# Tuning a nanobody against a Microcoleus tetratricopeptide repeat protein

The starting design is a 123-residue nanobody that sits across several helices and connecting loops of a tetratricopeptide repeat protein from Microcoleus. The target sequence may represent one domain of that protein. Every structure and outcome here comes from prediction, not from measurement.

Target sequence: MTVSYFDAANKLKQEGRLEEAIASYRSAIEEKPNFYWSYPNLGDVLLKVGRWDEAVNAYSRAIELNPSSSAWIYYNQGEALTKLGRLDDAIVCYQRAIENSPDEVEIQSSLAEALRQRSQVDLDRAIGMYQRAIELNPESVAAYQNLLKLQPDNSDIWAKLGNSLVTLKREAEAITAYQRAIEINPGFVQAYEMLLKLQPDNSDIWAKFGNSLVTLKREAEA

Starting binder sequence: QVQLQESGGGLVQAGSSLRLACAATGSIFEDANMGWYRQAPGKQRGMVAIIDHLGAALYADSVKGRFTISRDNAKNTVYLQMNSLKPEDTATYYCHALEWPWRPGGFDEDDYWGQGTQVTVSS

In silico complex, binder last:
């Protein structure tokens, strides 16, 4: 054994023989478990070949040996965690990387994108929960109002709020909801019809409905 | 620019000791692997010893128990203490540094080599 497994693995990595490099780094770890560089080098090759859960483990072993590991270790672990969809864990890794190298633009950018992705997931979940609440109780004014806080330009939800308010005998509030629906979508035939059912003598709504129908006919004939 | 400068080589008799030093200049040393490689006439360059920035070392089997690698990070210097030298240790000894890649997902390791220092062990 005149050549170390670590040195051999580095050569295999440079030659693009990545699966052989992985095997050789693992032999290096078996031979000298406290040699630091075997772990992040293994992690990098695993990250490259798309074995992301194994990459996370290799980087964790490096961090165990050196809790003051460079920003690279935390950043690359964050990249692997992002690929796995583990956004909360990835954000922690990127934050640790920033503590070690606060001025690195690529780390700042990856944290910002992970935060954006997490916020979008949380927003989508909240929307789904309000939609489910509406399915369970179509007369829940609070569920409609909360959904409209997240989607204020959703004319269909404004109209459904209006329908619920009519059922609850809250006609003044229903008129307001239907008016908002037609402001957002001037072609919303059902909302006009419901408004005119509540206010049959409202000449302004009759005129707006007529104008909307003319516009819809023009678009259909174009 | 990174430069590695070896010193401490020479001609000695078998059984003697030598200490090689390698001073690094430039901005390389903090996280780099440092090491010594040697090349005898007609042979390929081979690993002698490698040390990580935490002080853990790897050795070729042929030098275990006789050679000790150490580093002084404050001086950007790595040392090789060579005891019980044998004629087969005769070679040009090269200092080597391998820098951890910075860029995410990259394999762009930079390695740097010294000019070498001759060690000759006479019987």
């Amino acid at each position: 054994m005149t050549v170390s497994y670590f040195d051999a693995a580095n050569k295999l990595k440079q030659e693009g023989r990545l699966e052989e490099a992985i095997a050789s780094y693992r032999s290096a770890i078996e031979e000298k478990p406290n040699f630091y560089w075997s772990y992040p080098n293994l992690g990098d090759v695993l990250l490259k070949v798309g074995r992301w859960d194994e990459a996370v483990n290799a980087y964790s072993r490096a961090i165990e040996l050196n809790p003051s590991s460079s920003a690279w270790i935390y950043y690359n672990q964050g990249e692997a965690l992002t690929k796995l969809g583990r956004l909360d864990d990835a954000i922690v890794c990127y934050q640790r990387a920033i503590e070690n190298s606060p001025d690195e633009v690529e780390i700042q950018s990856s944290l910002a994108e992970a935060l954006r992705q997490r916020s979008q997931v949380d927003l989508d979940r909240a929307i789904g929960m309000y939609q489910r609440a509406i399915e369970l109780n179509p007369e829940s004014v609070a569920a409609y109002q909360n959904l409209l806080k997240l989607q204020p330009d959703n004319s269909d939800i404004w109209a459904k709020l209006g329908n619920s308010l009519v059922t609850l005998k809250r006609e003044a509030e229903a008129i307001t909801a239907y008016q908002r629906a037609i402001e957002i979508n001037p072609g919303f035939v059902q909302a006009y019809e419901m408004l005119l059912k509540l206010q049959p003598d409202n000449s302004d709504i009759w005129a707006k409905f007529g104008n909307s129908l003319v516009t819809l006919k023009r678009e259909a004939e174009a | 620019q990174v430069q590695l400068q070896e010193s401490g080589g020479g001609l000695v008799q078998a059984g003697s000791s030598l200490r090689l030093a390698c001073a690094a200049t430039g901005s390389i040393f903090e996280d780099a692997n440092m090491g010594w490689y040697r090349q005898a006439p007609g042979k390929q360059r081979g690993m002698v010893a490698i040390i990580d920035h935490l002080g853990a070392a790897l050795y070729a089997d042929s030098v275990k128990g006789r050679f000790t690698i150490s580093r002084d990070n404050a001086k950007n210097t790595v040392y090789l203490q060579m005891n019980s030298l044998k004629p087969e240790d005769t070679a040009t000894y090269y200092c080597h540094a391998l820098e951890w890649p910075w860029r995410p997902g990259g394999f762009d390791e930079d390695d740097y080599w010294g000019q070498g220092t001759q060690v000759t062990v006479s019987s």

Residues are numbered sequentially along each chain, without an antibody scheme. The binder's CDR2 loop lies against target K32, N34, F35, Y36, W37 and N66. In CDR3, W100, W102, R103 and P104 gather around target W72, while F107 and E109 reach target K13 and its neighbours. N33 of CDR1 touches target W37, and framework residues Y37 and M47 meet target D7 and S4, respectively.

Each round mutates the template, the best design so far, and is judged against it. Mutations always refer to the binder.

Round 1. I50F/F107Y enlarges two side chains: I50 rests on target F35, and F107 lies among target K13, L18, D44, V45 and K48. Under this pair, predicted binding is far worse, and the starting design remains the template. No reliable pose emerges. Crowding at either site is possible, but the two effects cannot be separated.

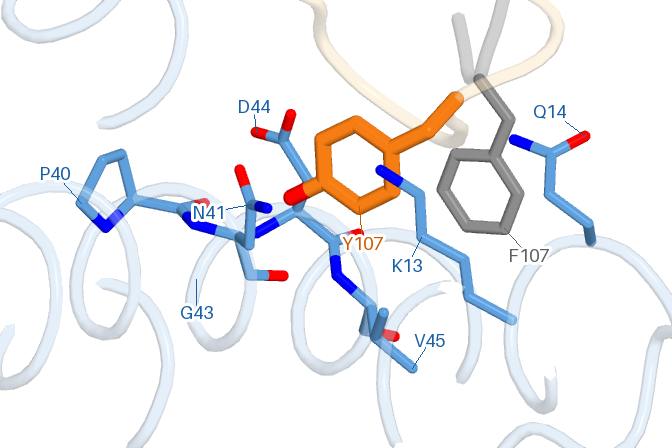
F107Y laid onto the template's pose, with the old side chain gray, the new one orange and target residues, including K13, D44 and V45, blue. The close-ups each come from a single predicted structure, whose polar contacts are dashed; a bond that most other predictions lack is treated as absent in the text.

Round 2. F107L replaces the ring lying against target K13, L18, D44, V45 and K48 with a smaller aliphatic group. Introduced into the binder, it gives a predicted affinity that is roughly conserved, and the template is unchanged. L107 makes no lasting contact, while binder I50 gains target F6 and binder W102 gains target Y36. The ring appears dispensable, perhaps because packing elsewhere compensates.

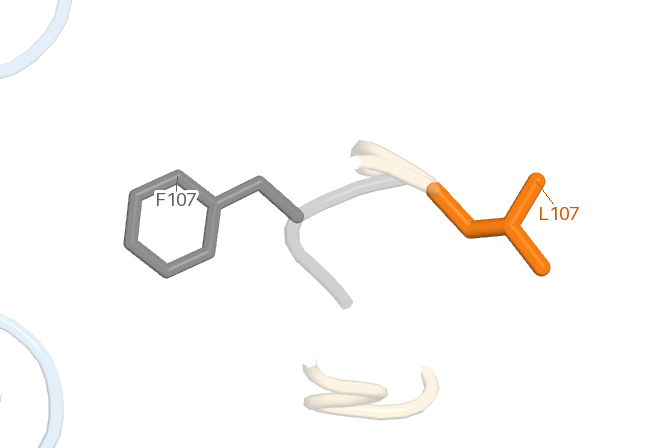
F107L, with the old binder laid onto the new pose and no target residue near enough to draw.

Round 3. L58Y puts a phenol ring in place of the CDR2 leucine that touches target F6, K32 and F35. In silico, it should lower affinity sharply, and it is discarded. The variant cannot be placed on the target with confidence. The space beside the two target phenylalanines may suit leucine but not a longer, more rigid side chain with a polar tip.

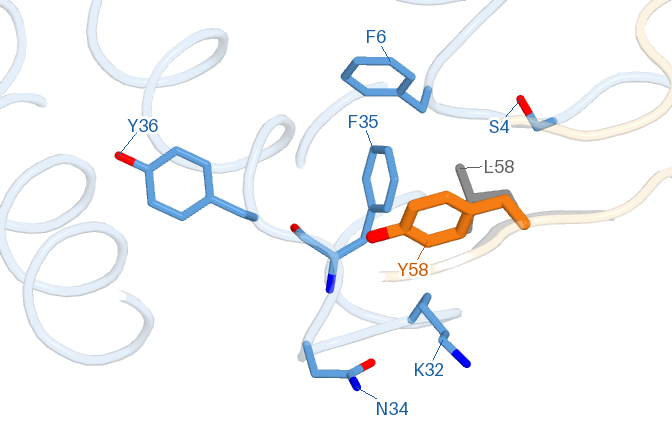
L58Y laid onto the template's pose, near target F6, K32 and F35.

Round 4. D52S shortens a CDR2 residue that rests on target F35 and hydrogen-bonds to the backbone of target Y36. It seems to diminish predicted affinity greatly and is not kept. No dependable pose is found. A carboxylate is a good acceptor for backbone amides, and serine may be too short to preserve this anchor.

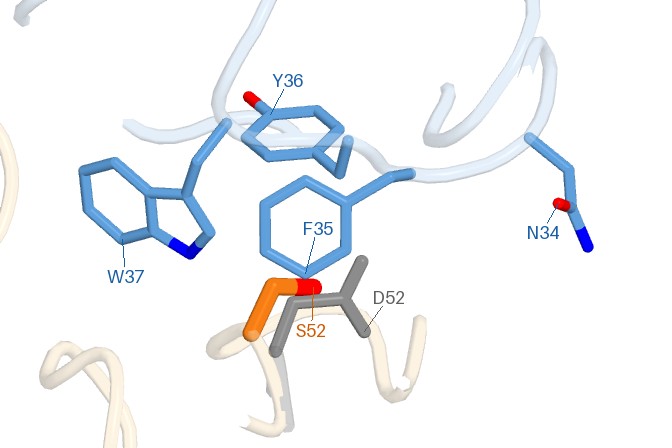
D52S laid onto the template's pose, beside target N34, F35, Y36 and W37.

Round 5. L54M/G105K alters a CDR2 leucine lying against target Y36 and N66, and a CDR3 glycine with no stable contact. With both in place, the modelled binder plausibly binds worse, so the template stands. M54 keeps target N66 but loses Y36, K105 finds no partner, and binder F107 leaves target D44. Lost packing against the tyrosine could be responsible, as could reduced loop flexibility without glycine.

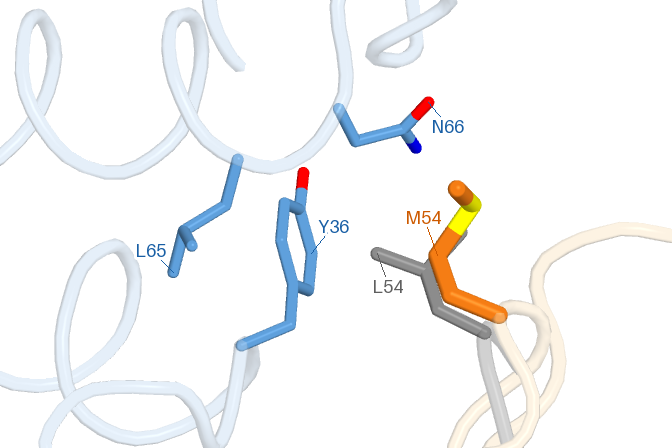
L54M beside target Y36, L65 and N66.

Round 6. P101L replaces a CDR3 proline that only grazes target W72. Under P101L, predicted binding is essentially unaffected, and the mutation is not adopted. L101 has no persistent contact. Binder W100 gains target F6 and a hydrogen bond to target N41, while binder L58, P104 and F107 lose target F6, Y75 and K13, respectively. The gains and losses may cancel.

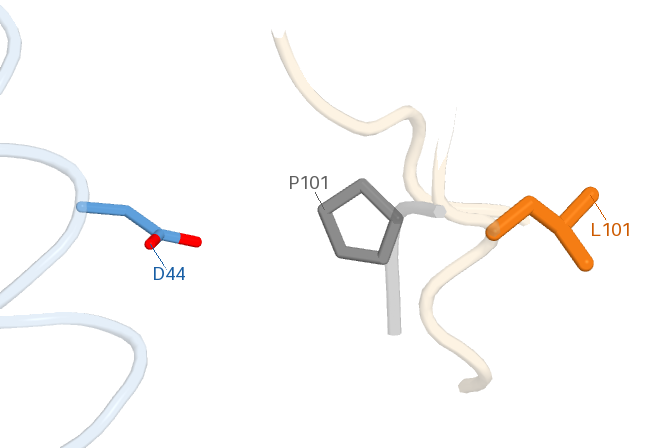
P101L with target D44.

Round 7. D31G removes a CDR1 side chain at a position that brushes target W37. The computed affinity is about the same, and the template keeps D31. Glycine touches that tryptophan just as lightly, which suggests that the aspartate contributes little in this template.

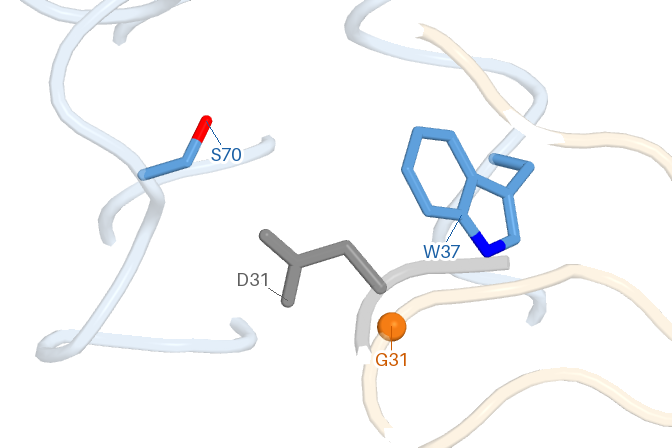
D31G near target W37 and S70.

Round 8. L54T places a smaller, polar, beta-branched residue where leucine meets target Y36 and N66. In silico, it should lower affinity substantially, and it is dropped. There is no trustworthy pose to inspect. As a single mutation, however, it shows that position 54 matters to the prediction, probably through leucine's nonpolar contact with the target tyrosine.

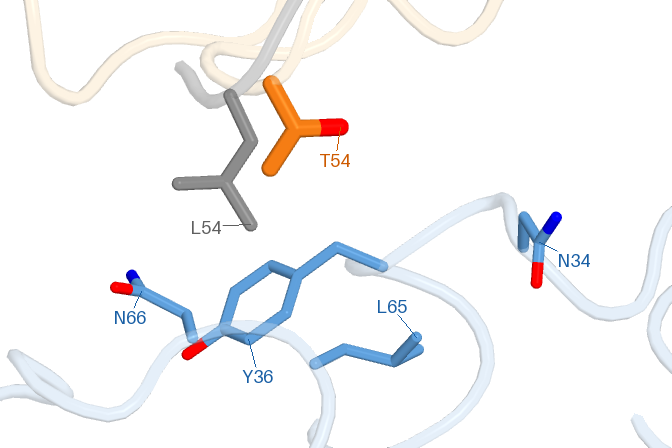
L54T with target N34, Y36, L65 and N66.

Round 9. N33L exchanges the CDR1 amide touching target W37 for a hydrocarbon of similar size. It seems to enhance predicted affinity, and the variant becomes the template. L33 contacts target F6 and F35 as well as W37, so a nonpolar side chain probably suits this aromatic cluster better. Binder I50 also gains target F6, and binder K64 forms a salt bridge with target E31, although binder D61 brings a like charge close to that glutamate.

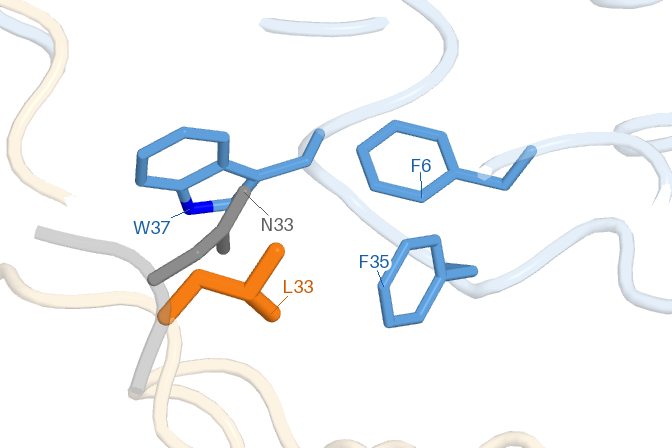
N33L with target F6, F35 and W37.

Round 10. L54R, made on the N33L template, puts a long, charged side chain where leucine contacts target Y36 and N66. With it in place, the binder is expected to bind far worse, and the template is retained. The complex has no convincing pose. Together with threonine, arginine suggests that this site favors a nonpolar group of leucine's shape.

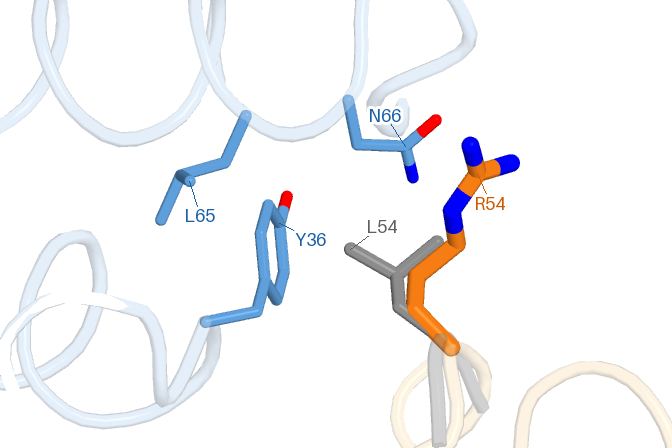
L54R laid onto the template's pose, beside target Y36, L65 and N66.

Round 11. A56L/F107R changes the alanine against target N34 and F35, and the phenylalanine among target K13, L18, D44, V45 and K48. Under these mutations, predicted binding is far worse, and neither is kept. L56 retains alanine's partners, while R107 makes only a salt bridge to target D44. Binder W100 and W102 lose target K13 and Y36, respectively, and binder R103 loses a salt bridge to target E104. Since F107L is tolerated in the starting design, positive charge near the target lysines or bulk at binder position 56 is a likelier cause than ring loss alone.

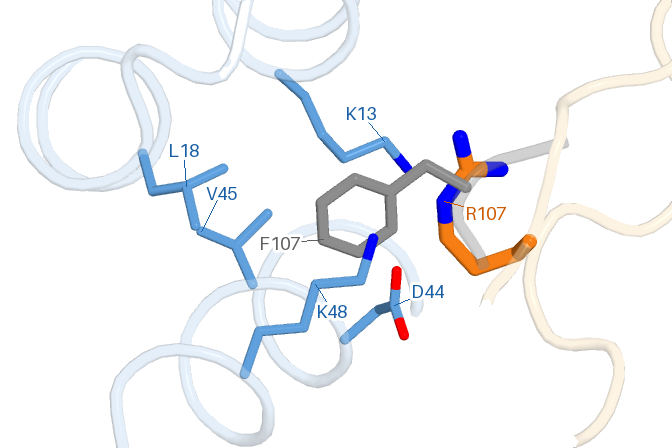
F107R with target K13, L18, D44, V45 and K48.

Round 12. L33T/L54G removes two leucines, the first against target F6, F35 and W37, the second against target Y36 and N66. Introduced together, they give a predicted affinity that is severely compromised, and both are rejected. No pose is reliable. Each mutation strips away nonpolar surface and may contribute, but their shares are unknown.

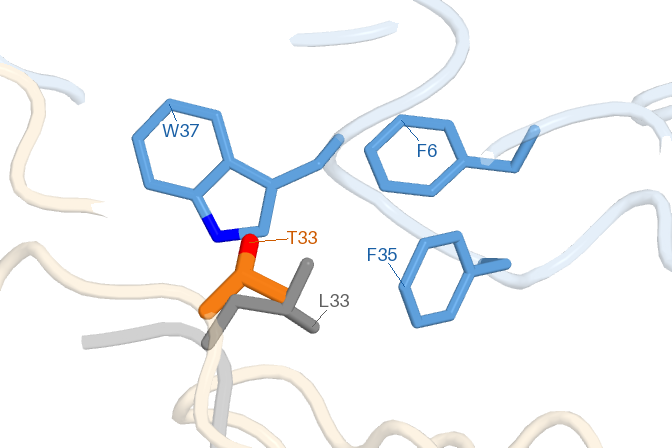
L33T with target F6, F35 and W37.

Round 13. A56D/P104R adds charges where alanine touches target N34 and F35 and proline touches target W72 and Y75. In silico, the pair should lower affinity, so the template stays. D56 keeps alanine's contacts and adds a salt bridge to target K32, while R104 trades the aromatic contacts for a salt bridge to target E106. Binder W102 gains target W72 but loses Y36, and binder W100 loses target K13. Surface salt bridges may repay too little for the water they displace and the packing they disturb.

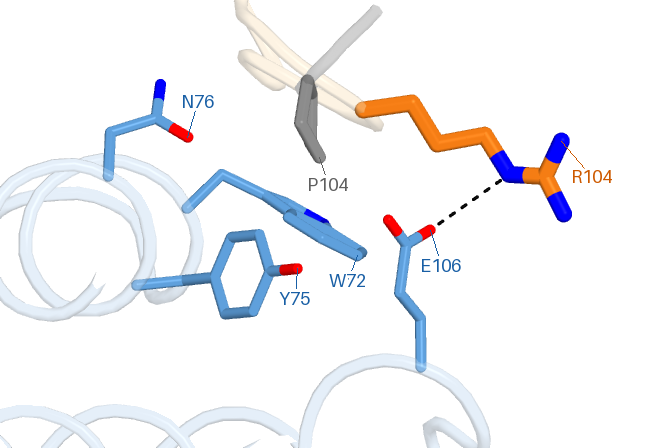
P104R with target W72, Y75, N76 and E106.

Round 14. A57T enlarges a CDR2 residue in marginal contact with target K32. It seems to diminish modelled affinity and is left behind. T57 is equally marginal, but its binder neighbour A56 loses target N34. The branched side chain may shift the loop slightly.

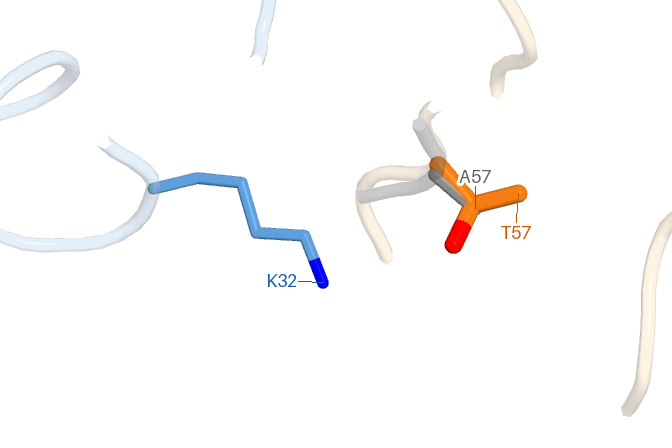
A57T beside target K32.

Round 15. D31G is now made on the N33L template, where the aspartate also brushes target W37. With it in place, the modelled binder plausibly binds far worse, and D31 stays. The glycine backbone hydrogen-bonds to target W37, but binder W100 and W102 lose target K13 and Y36, respectively. These changes do not clearly explain so large a drop. The contrast with round 7 suggests that tolerance depends on the surrounding sequence.

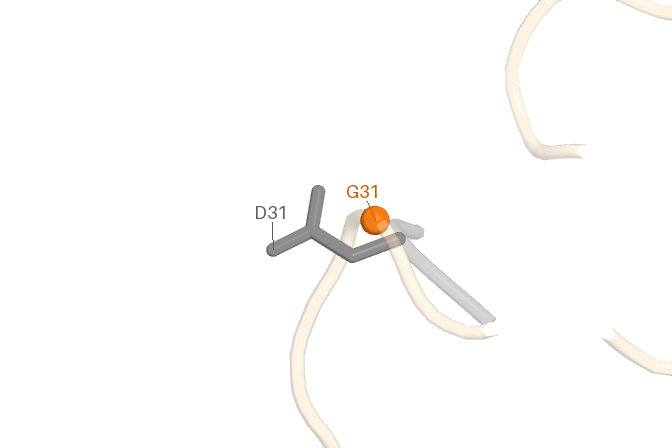
D31G, with no target residue near enough to draw.

Round 16. L54V/E99T shortens the leucine against target Y36 and N66, and a CDR3 glutamate that skims target W37. Under this pair, computed binding is far worse, and the template is unchanged. Neither new residue holds a contact. Binder P104 gains target E106, but binder A56, W100 and R103 lose their interactions with target N34, K13 and E104, respectively. Valine probably lacks leucine's reach, though E99T may contribute too.

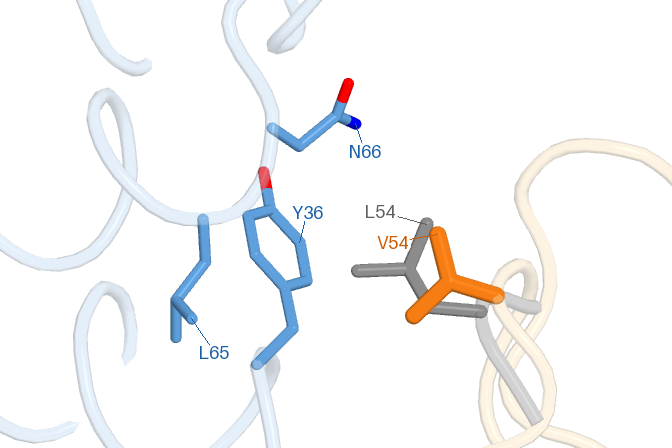
L54V with target Y36, L65 and N66.

Round 17. G106R/E109I changes a CDR3 glycine with no stable contact and a glutamate that hydrogen-bonds to target Q14. Introduced into the binder, the pair gives an improved predicted affinity and joins the template. R106 has no steady partner, and I109 only grazes target K13 and Q14. Binder D31 now rests on target W37, while binder W100 exchanges target K13 for F6 and hydrogen-bonds to target N41. Binder K64 and L98 lose target E31 and W37, respectively. The benefit may be indirect, through repositioning of CDR3, and cannot be assigned to either mutation.

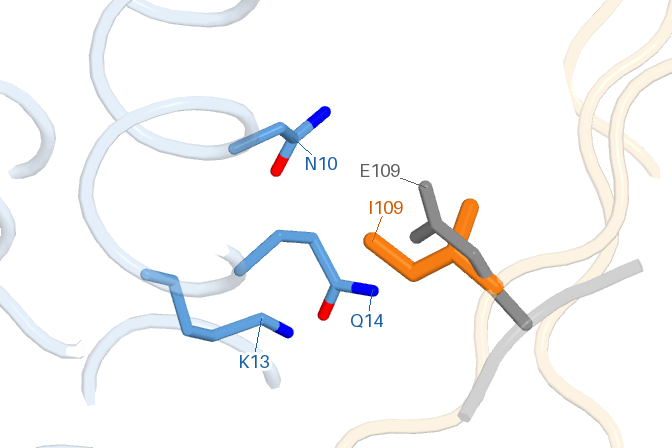
E109I with target N10, K13 and Q14.

The best design overall carries N33L/G106R/E109I. It is predicted to bind far better than the starting design, and its interface is modelled with confidence.

Final binder sequence: QVQLQESGGGLVQAGSSLRLACAATGSIFEDALMGWYRQAPGKQRGMVAIIDHLGAALYADSVKGRFTISRDNAKNTVYLQMNSLKPEDTATYYCHALEWPWRPGRFDIDDYWGQGTQVTVSS

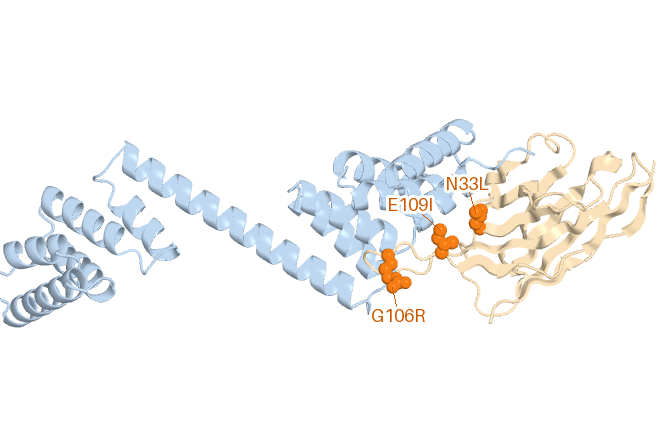
The final complex, with the target pale blue, the binder pale orange and the side chains changed by N33L/G106R/E109I as orange spheres.

For this target, the predictions favor close nonpolar packing on the aromatic patch formed by its F6, F35, Y36 and W37. On the binder, that means leucines at 33, 54 and 58, with aspartate at 52 to hydrogen-bond to the target backbone. Binder I50 and A56 complete the packing, while binder H53 and Y37 hydrogen-bond to target N66 and D7, respectively. Binder W100 and W102 cover the surface around target W72, although, like H53 and Y37, they are never mutated here. Arginine at binder position 106 and isoleucine at 109 are favored as a pair, and 107 accepts leucine, at least in the starting design.

The predictions weigh most consistently against replacing binder L54: threonine and arginine fare poorly alone, as do methionine, glycine and valine in pairs. They also disfavor serine at 52, tyrosine at 58, threonine at 57 and, once L33 is present, glycine at 31. Added bulk or charge at 50, 56, 104 and 107 is suspect, though tested only in pairs, and both variants that trade CDR3 packing for a new salt bridge are predicted to bind worse.